# A two-helix minibinder against 6-carboxy-5,6,7,8-tetrahydropterin synthase

An aspartate, lying on a β-strand amid several histidines, marks this site on 6-carboxy-5,6,7,8-tetrahydropterin synthase from Gemmatimonadota. A 64-residue minibinder was set against it and altered by substitution, each variant being compared with the current lead, the best design up to that point. All structures and outcomes here were computed, and none was measured at the bench.

Target sequence: MFLLNVKASYDSAHFLRNYKGKCENLHGHHYVVEAGLAFEDVGEGGMAFDFGDAKRHLRAIANELDHRNINDIPPFTELEPSAENQARWIFQQMQARLGAEGQNLVYVKVWETPNQWAQYSPKPTW

Starting binder: QNEEYTEYMQYYDEMIERYQEKLREVLASPDADPEVIKFYRLMIALTRRERREYEEEQRRRQQQ

Predicted structure:
């Protein structure tokens, strides 16, 4: 069993609509997002999957959020743009982009700061 | 302790510097998107505000 991890980053702003019972002020973060793929074995080239392909897909998704107020980007026009909801949405986007290897995607983790992250996995990795 | 405070203040300073560097890179490009310029100016202002609010919150806690 092999686990492959790739990461990308984006700079975004957002606000939470009902935090503490009233609108919260706009906040900005430098986000780091990670995606993990699991494979049982390696292929002919001694690789389980091409890191370049995985990174390309994750970077394309990150670019959709980069330099933006996330509240202006569906589904975050209605969903709170919390790190938790970002992780789940990015998982779904990454899974779709990977095609057949989408079934190998096991987690997406979004870091709001170097010390704080939220992770989404449809099957618990814990 | 002072270590956590130092780490947060350093983090804010590092982020301000990062956004200033990004802004300089965008301004140096002949194809600079005005919305990206506005975005990084906003990020600098937001981070400076958060740094100030954190500093004030920590001062209030020390007075208790």
């Amino acid at each position: 069993m092999f686990l492959l991890n790739v990461k990308a980053s984006y700079d975004s702003a957002h606000f939470l609509r009902n935090y503490k019972g009233k609108c919260e002020n706009l906040h900005g973060h430098h986000y780091v997002v990670e995606a993990g793929l699991a494979f049982e074995d390696v292929g002919e080239g001694g690789m389980a999957f091409d890191f370049g392909d995985a990174k390309r897909h994750l970077r394309a998704i990150a670019n959709e959020l980069d330099h933006r107020n996330i509240n202006d980007i569906p589904p975050f026009t209605e969903l709170e743009p919390s790190a938790e909801n970002q992780a789940r949405w990015i998982f779904q986007q990454m899974q779709a982009r990977l095609g057949a290897e989408g079934q190998n995607l096991v987690y997406v983790k979004v870091w709001e700061t170097p010390n704080q992250w939220a992770q989404y996995s449809p099957k618990p990795t814990w | 302790q002072n270590e956590e405070y130092t780490e947060y203040m350093q983090y804010y300073d590092e982020m301000i510097e990062r956004y200033q560097e990004k802004l300089r890179e965008v301004l140096a490009s002949p194809d600079a998107d005005p919305e990206v310029i506005k975005f990084y100016r906003l990020m600098i202002a937001l981070t400076r505000r958060e740094r100030r609010e954190y500093e004030e919150e920590q001062r209030r806690r020390q007075q208790q």

In the starting model, the binder's Tyr19, Phe39 and Tyr40 gathered around that aspartate, the target's Asp11, and its Arg18 formed a salt bridge with it. The first helix also ran past target His30, Thr113 and Pro114, while the second reached target His67 and the stretch from Leu26 to His29. Every substitution below is in the binder.

## Trial 1: Tyr19Phe

Tyr19, on the first helix, rested against target Asp11 and hydrogen-bonded to the backbone of target His30. The Tyr19Phe mutant was predicted to bind much as the current lead did, and was not retained. Phenylalanine lost the hydrogen bond but stayed against Asp11, suggesting that the ring mattered more than the hydroxyl in this setting.

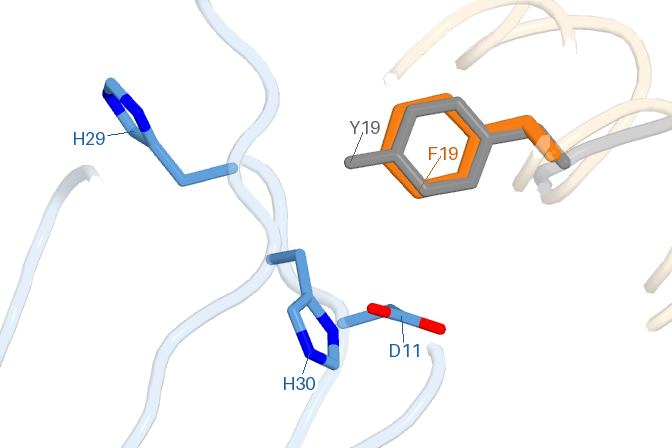
Tyr19Phe beside target Asp11, His29 and His30, with the old side chain in gray, the new one in orange and target residues in blue. These views use one predicted model apiece and draw its polar contacts as dashes; the discussion ignores those that don't recur across predictions.

## Trial 2: Tyr19Phe/Glu25Ala/Gln63Ala

Removal of the Tyr19 hydroxyl was combined with substitutions at Glu25 and Gln63, one on each helix and neither in steady contact with the target. By the model's reckoning, the variant was about as good a binder as the current lead, which stayed in place. Phe19 again lay against target Asp11, and both alanines remained outside the interface.

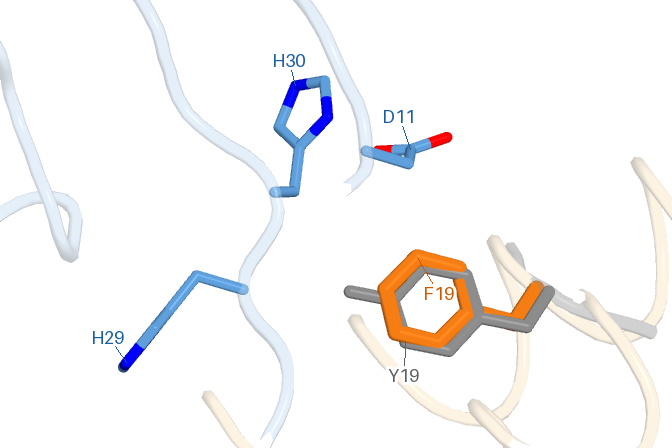
Tyr19Phe with target Asp11, His29 and His30.

## Trial 3: Tyr19Arg

Here the tyrosine that touched target Asp11 and His30 gave way to a flexible, positively charged side chain. Carrying Tyr19Arg, the binder was expected to be far weaker, and the substitution was dropped. No reliable pose emerged. Arginine might seem a natural partner for aspartate, but it was probably a poor replacement for the flat aromatic ring.

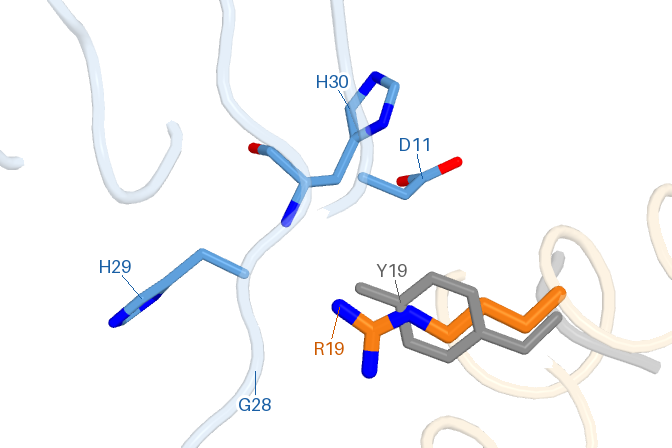
Tyr19Arg with target Asp11, Gly28, His29 and His30.

## Trial 4: Arg18Gln/Met43His/Leu46Arg

Arg18 engaged target Asp11 and His30. On the second helix, Met43 lay across target Ser12, Gly28 and His29, and Leu46 against target Leu26 and His27. In silico, the triple substitution looked like a severe setback, and it was discarded. The model could not place the binder with confidence. Putting polar groups at two hydrophobic contact positions plausibly disrupted the fit, although none of the three substitutions could be blamed individually.

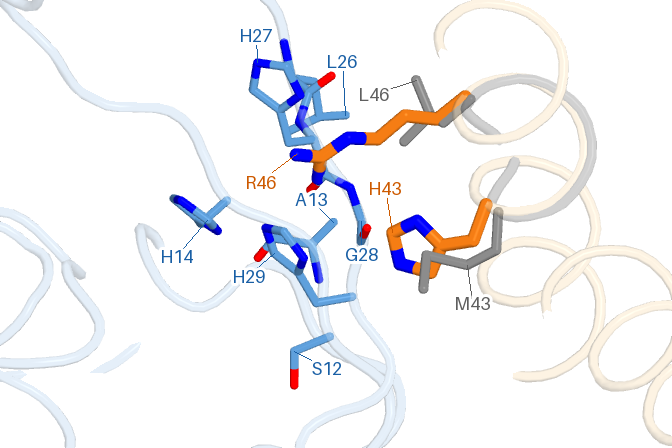
Met43His and Leu46Arg, laid onto the earlier design's pose, near target Ser12, Leu26, His27, Gly28 and His29.

## Trial 5: Tyr8Met/Met15Leu/Glu50Asn

On the first helix, Tyr8 only grazed target Gln116, and Met15 leaned on target His30. Glu50, on the second, hydrogen-bonded to target His27. Together, the substitutions were predicted to help binding, and the variant became the current lead.

Met8 settled against target Pro114 and Asn115, Leu15 kept the His30 contact, and Asn50 hydrogen-bonded to the backbone of target Gly28. Elsewhere in the binder, Glu4 gained a hydrogen bond to target Asn115, Tyr19 gained one to Asp11, and Leu46 reached Gly28. Arg18 gave up its salt bridge and its hydrogen bond to His30, and Tyr11 left target Thr113. A flexible methionine may have suited the proline-bearing loop, and a short amide the exposed backbone, but the credit belonged to the set.

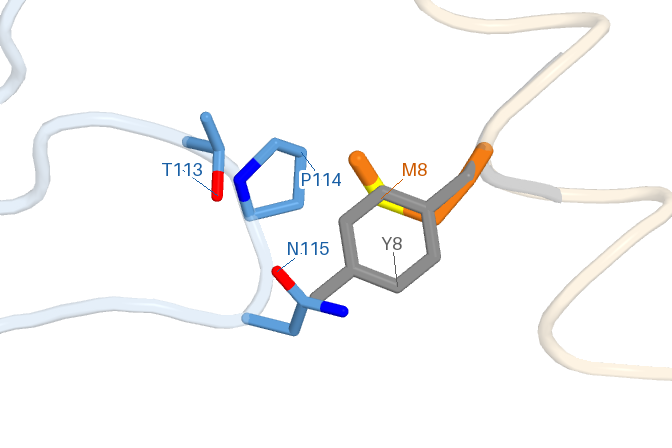
Tyr8Met with target Thr113, Pro114 and Asn115, the old binder laid onto the new pose.

## Trial 6: Gln62Ala

Gln62, near the end of the second helix, had no stable contact with the target. The Gln62Ala mutant was expected to bind just as the current lead did, and was not kept. Alanine made no contact either. A hydrogen bond from binder Arg49 to the backbone of target Glu24 disappeared, at no apparent cost.

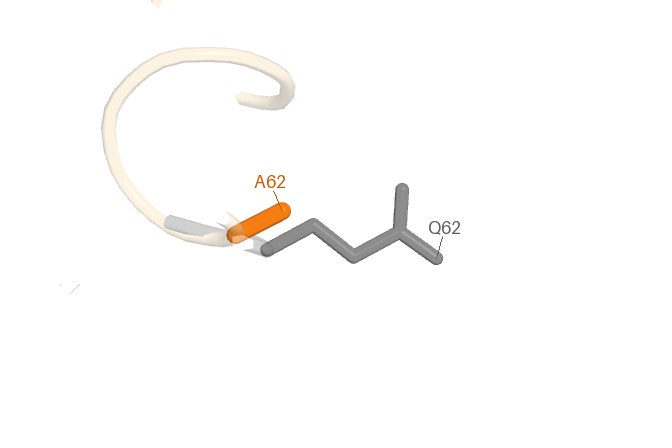
Gln62Ala, with no target residue close enough to be drawn.

## Trial 7: Glu4Met

Glu4, early in the first helix, hydrogen-bonded to target Asn115. The model rated the Glu4Met variant about level with the current lead, which was retained. Methionine merely brushed Asn115. The lost bond probably contributed little, as is common at the rim of an interface, where water competes for polar groups.

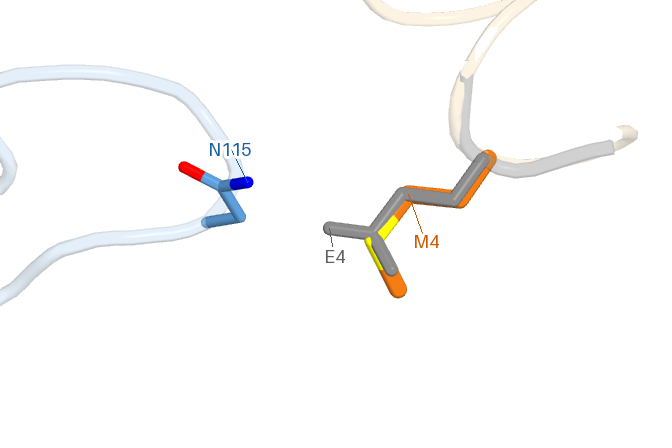
Glu4Met beside target Asn115.

## Trial 8: Tyr11Ile

The binder's Tyr11, on the first helix, lay against target Pro114. With Tyr11Ile, the binder was predicted to be weaker, and the tyrosine stayed. Isoleucine made only glancing contact with target Thr113 and Asn115, and binder Glu4 and Met8 lost their hold on that loop. Aromatic rings pair well with proline, and a shorter, branched side chain probably could not do the same job. Binder Arg18 recovered its salt bridge to target Asp11 and its contacts with His30, without making up the difference.

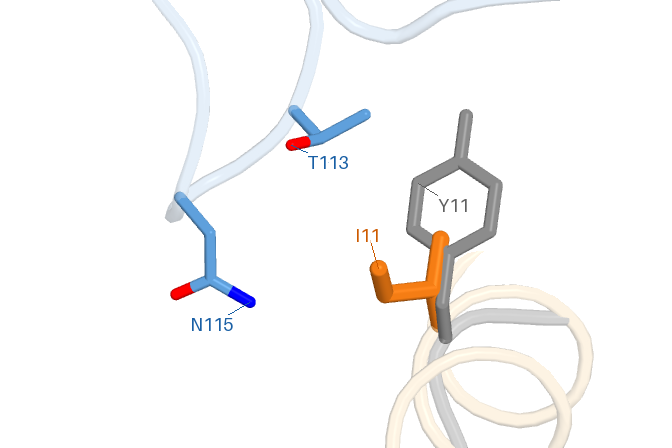
Tyr11Ile with target Thr113 and Asn115, the old binder laid onto the new pose.

## Trial 9: Leu27Glu/Pro30Ala/Asn50Glu

Leu27, on the first helix, and Pro30, in the connecting loop, lay outside the interface, whereas Asn50 bonded to the backbone of target Gly28. Computationally, the combination looked like a step down, and it was set aside.

Glu50 returned to target His27, and binder Tyr19 bonded to the His30 backbone, both as in the starting design. Binder Glu4 and Met8 came away from the target loop at Pro114 and Asn115. Position 50 may therefore have influenced how the whole binder sat, although Leu27Glu or Pro30Ala could also have acted through the fold.

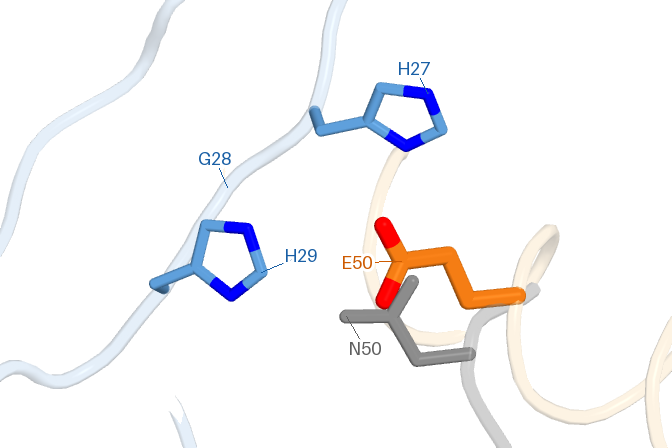
Asn50Glu with target His27, Gly28 and His29.

## Trial 10: Val36Leu

Val36, early in the second helix, had touched target His67 in the starting design but no longer did so steadily in the current lead. Val36Leu was predicted to strengthen binding, and was carried forward. Leucine made contact with His67. Its extra carbon probably bridged the gap to the imidazole ring, and leucine also favors a helix more than valine does.

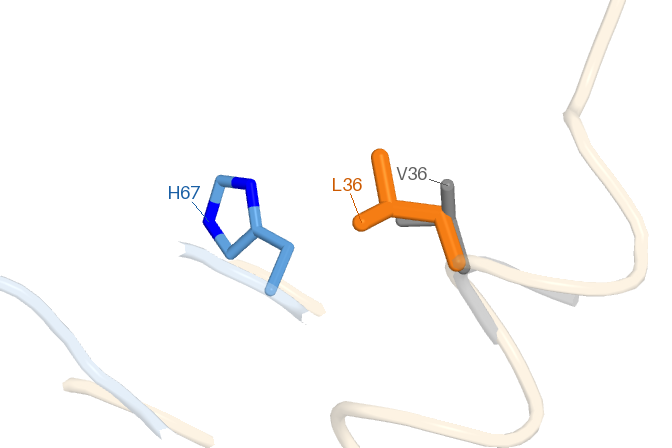
Val36Leu beside target His67.

## Trial 11: Gln1Leu/Tyr19Phe/Gln62Ala

Gln1 and Gln62 made no lasting target contact, while Tyr19 now both touched and hydrogen-bonded to target Asp11. The triple mutant was expected to bind far less avidly than the current lead, and was rejected.

Phe19 kept the contact without the bond, and despite some gains elsewhere, binder Phe39 lost target Ser12, Met43 lost His29 and Glu4 lost Asn115. The hydroxyl, dispensable in the starting design, may have become important once it paired with the carboxylate, though this trial did not isolate it.

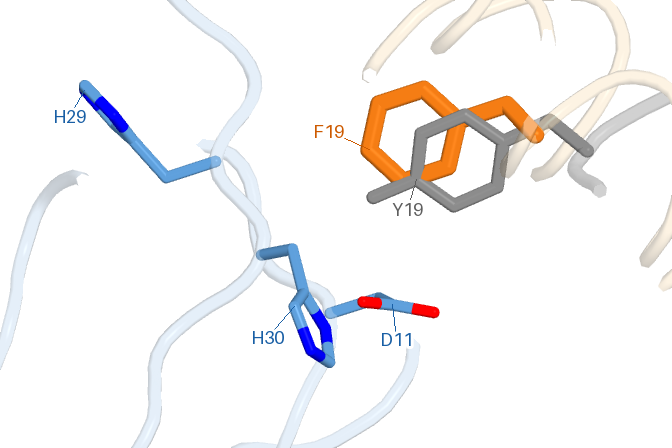
Tyr19Phe with target Asp11, His29 and His30.

## Trial 12: Gln1Leu/Tyr19Phe/Val26Ala

The substitutions at Gln1 and at Tyr19, the partner of target Asp11, were joined by one at Val26, a first-helix residue away from the target. By the model's reckoning, this variant was a weaker binder, so the current lead stood. Phe19 touched target Asp11 and His29, but binder Glu4 and Met8 lost their contacts around target Asn115. The missing hydroxyl was again a plausible cause, though Gln1Leu was also common to both trials.

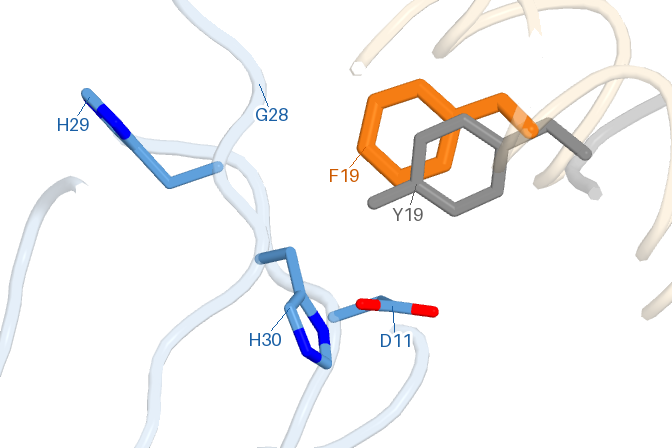
Tyr19Phe with target Asp11, Gly28, His29 and His30.

## Trial 13: Pro30Ala

Pro30 sat in the binder's connecting loop, clear of the target. Carrying Pro30Ala, the binder was predicted to be essentially unchanged in strength, and the proline was kept. Alanine also stayed clear. This tolerance suggested that the loss in trial 9 came from Leu27Glu, Asn50Glu or both.

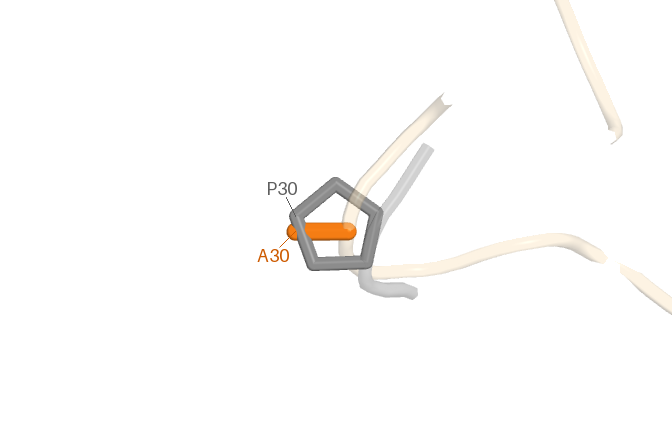
Pro30Ala, with no target residue near enough to show.

## Trial 14: Glu35Lys

Glu35, near the start of the second helix, had no steady partner on the target. In silico, Glu35Lys looked neutral, and it was not adopted. Lysine found no partner either, which probably explained why reversing the charge mattered so little.

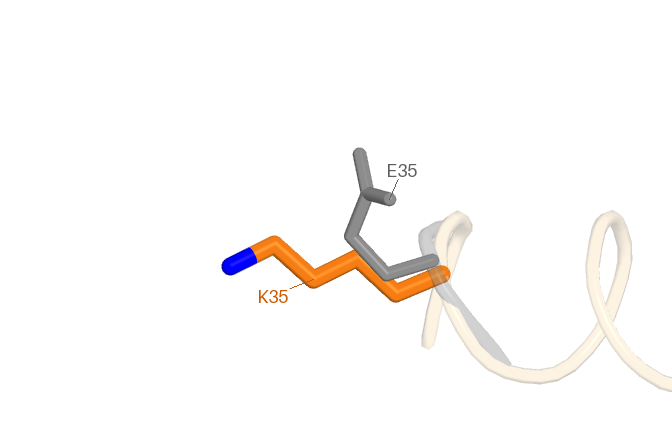
Glu35Lys, with no target residue within drawing range.

## Trial 15: Gln1Leu

Gln1, at the binder's amino terminus, lay outside the interface. On its own, Gln1Leu made no appreciable difference to predicted binding, and the current lead remained. Leucine formed no steady contact. With Gln62Ala also neutral in an earlier lead, Tyr19Phe became the likeliest source of the losses in trials 11 and 12.

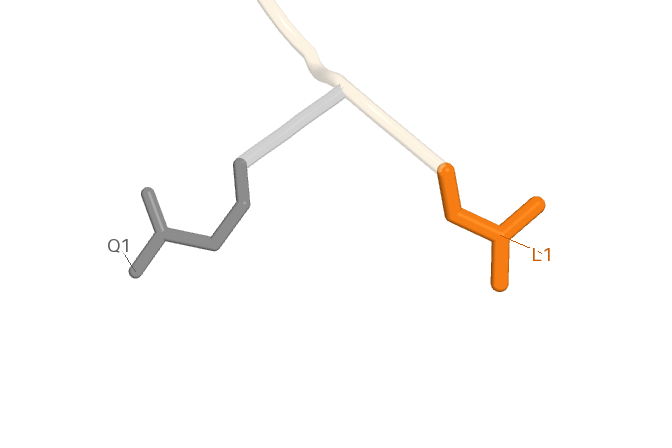
Gln1Leu, the old binder laid onto the new pose, with no target residue close enough to be drawn.

## Trial 16: Asn2Ser/Gln20Lys/Ile44Val

Asn2 at the terminus, Gln20 on the first helix and Ile44 on the second all lacked stable target contacts. The mutant was expected to bind about as well as the current lead, and was not taken up. None of the replacements engaged the target, and the fold appeared to accommodate them.

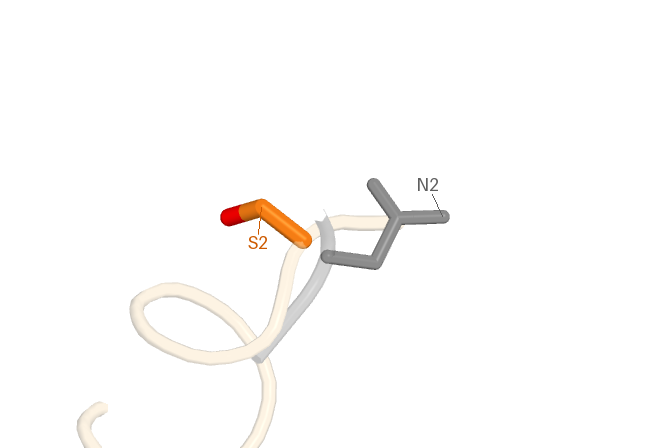
Asn2Ser, with no target residue near enough to show.

## Trial 17: Tyr19Asn

Tyr19, which offered target Asp11 both a ring and a hydrogen bond, was exchanged for a small amide. The model judged the Tyr19Asn variant a far weaker binder, and it was dropped. Asparagine still hydrogen-bonded to Asp11 but no longer nestled against it. Binder Phe39 also lost Asp11, while binder Tyr11 gained target His30 and Met8 traded Asn115 for Thr113. A hydrogen bond alone was apparently insufficient without the bulk of the ring.

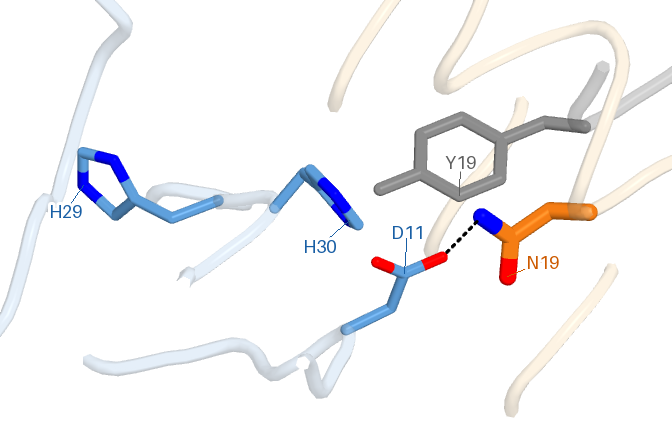
Tyr19Asn with target Asp11, His29 and His30.

## What the target asks of a binder

The best design overall came from trial 10 and carried Tyr8Met/Met15Leu/Val36Leu/Glu50Asn. It was predicted to bind far better than the starting design, with a confidently modelled interface.

Final binder: QNEEYTEMMQYYDELIERYQEKLREVLASPDADPELIKFYRLMIALTRRNRREYEEEQRRRQQQ

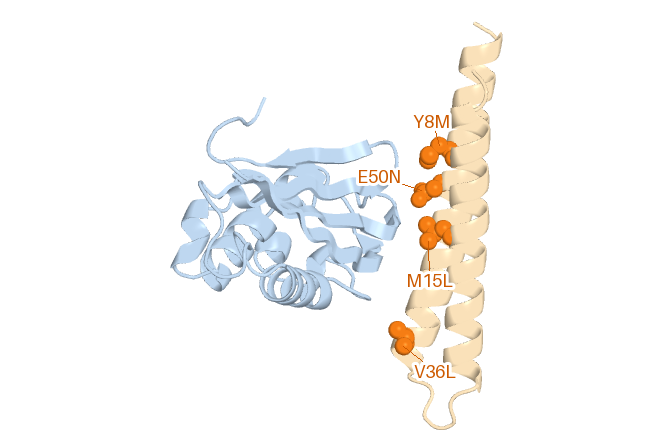
The final complex, with the target in pale blue, the binder in pale orange and the side chains that differ from the start as orange spheres.

On the first helix, the predictions favored tyrosine at binder position 19, giving target Asp11 both a ring and a hydroxyl, and an aromatic residue at position 11 against target Pro114. Met8 beside that proline, Leu15 on target His30 and, on the second helix, Asn50 at the Gly28 backbone were favored as a group.

The second helix otherwise offered a largely hydrophobic face. Leucine was preferred to valine at position 36, where it reached target His67. Phe39 and Tyr40 also met that histidine, and Leu42, Met43 and Leu46 covered the target from Leu26 to His29, with Arg49 bonding to the Leu26 backbone. None of these six was varied alone.

The predictions argued against arginine or asparagine at position 19, against phenylalanine there once the hydroxyl had engaged Asp11, and against isoleucine at position 11. Less certainly, they disfavored polar residues at 43 and 46 and a return to glutamate at 50. The Arg18 salt bridge and the Glu4 hydrogen bond both appeared dispensable, and substitutions confined to positions away from the interface brought no predicted gain.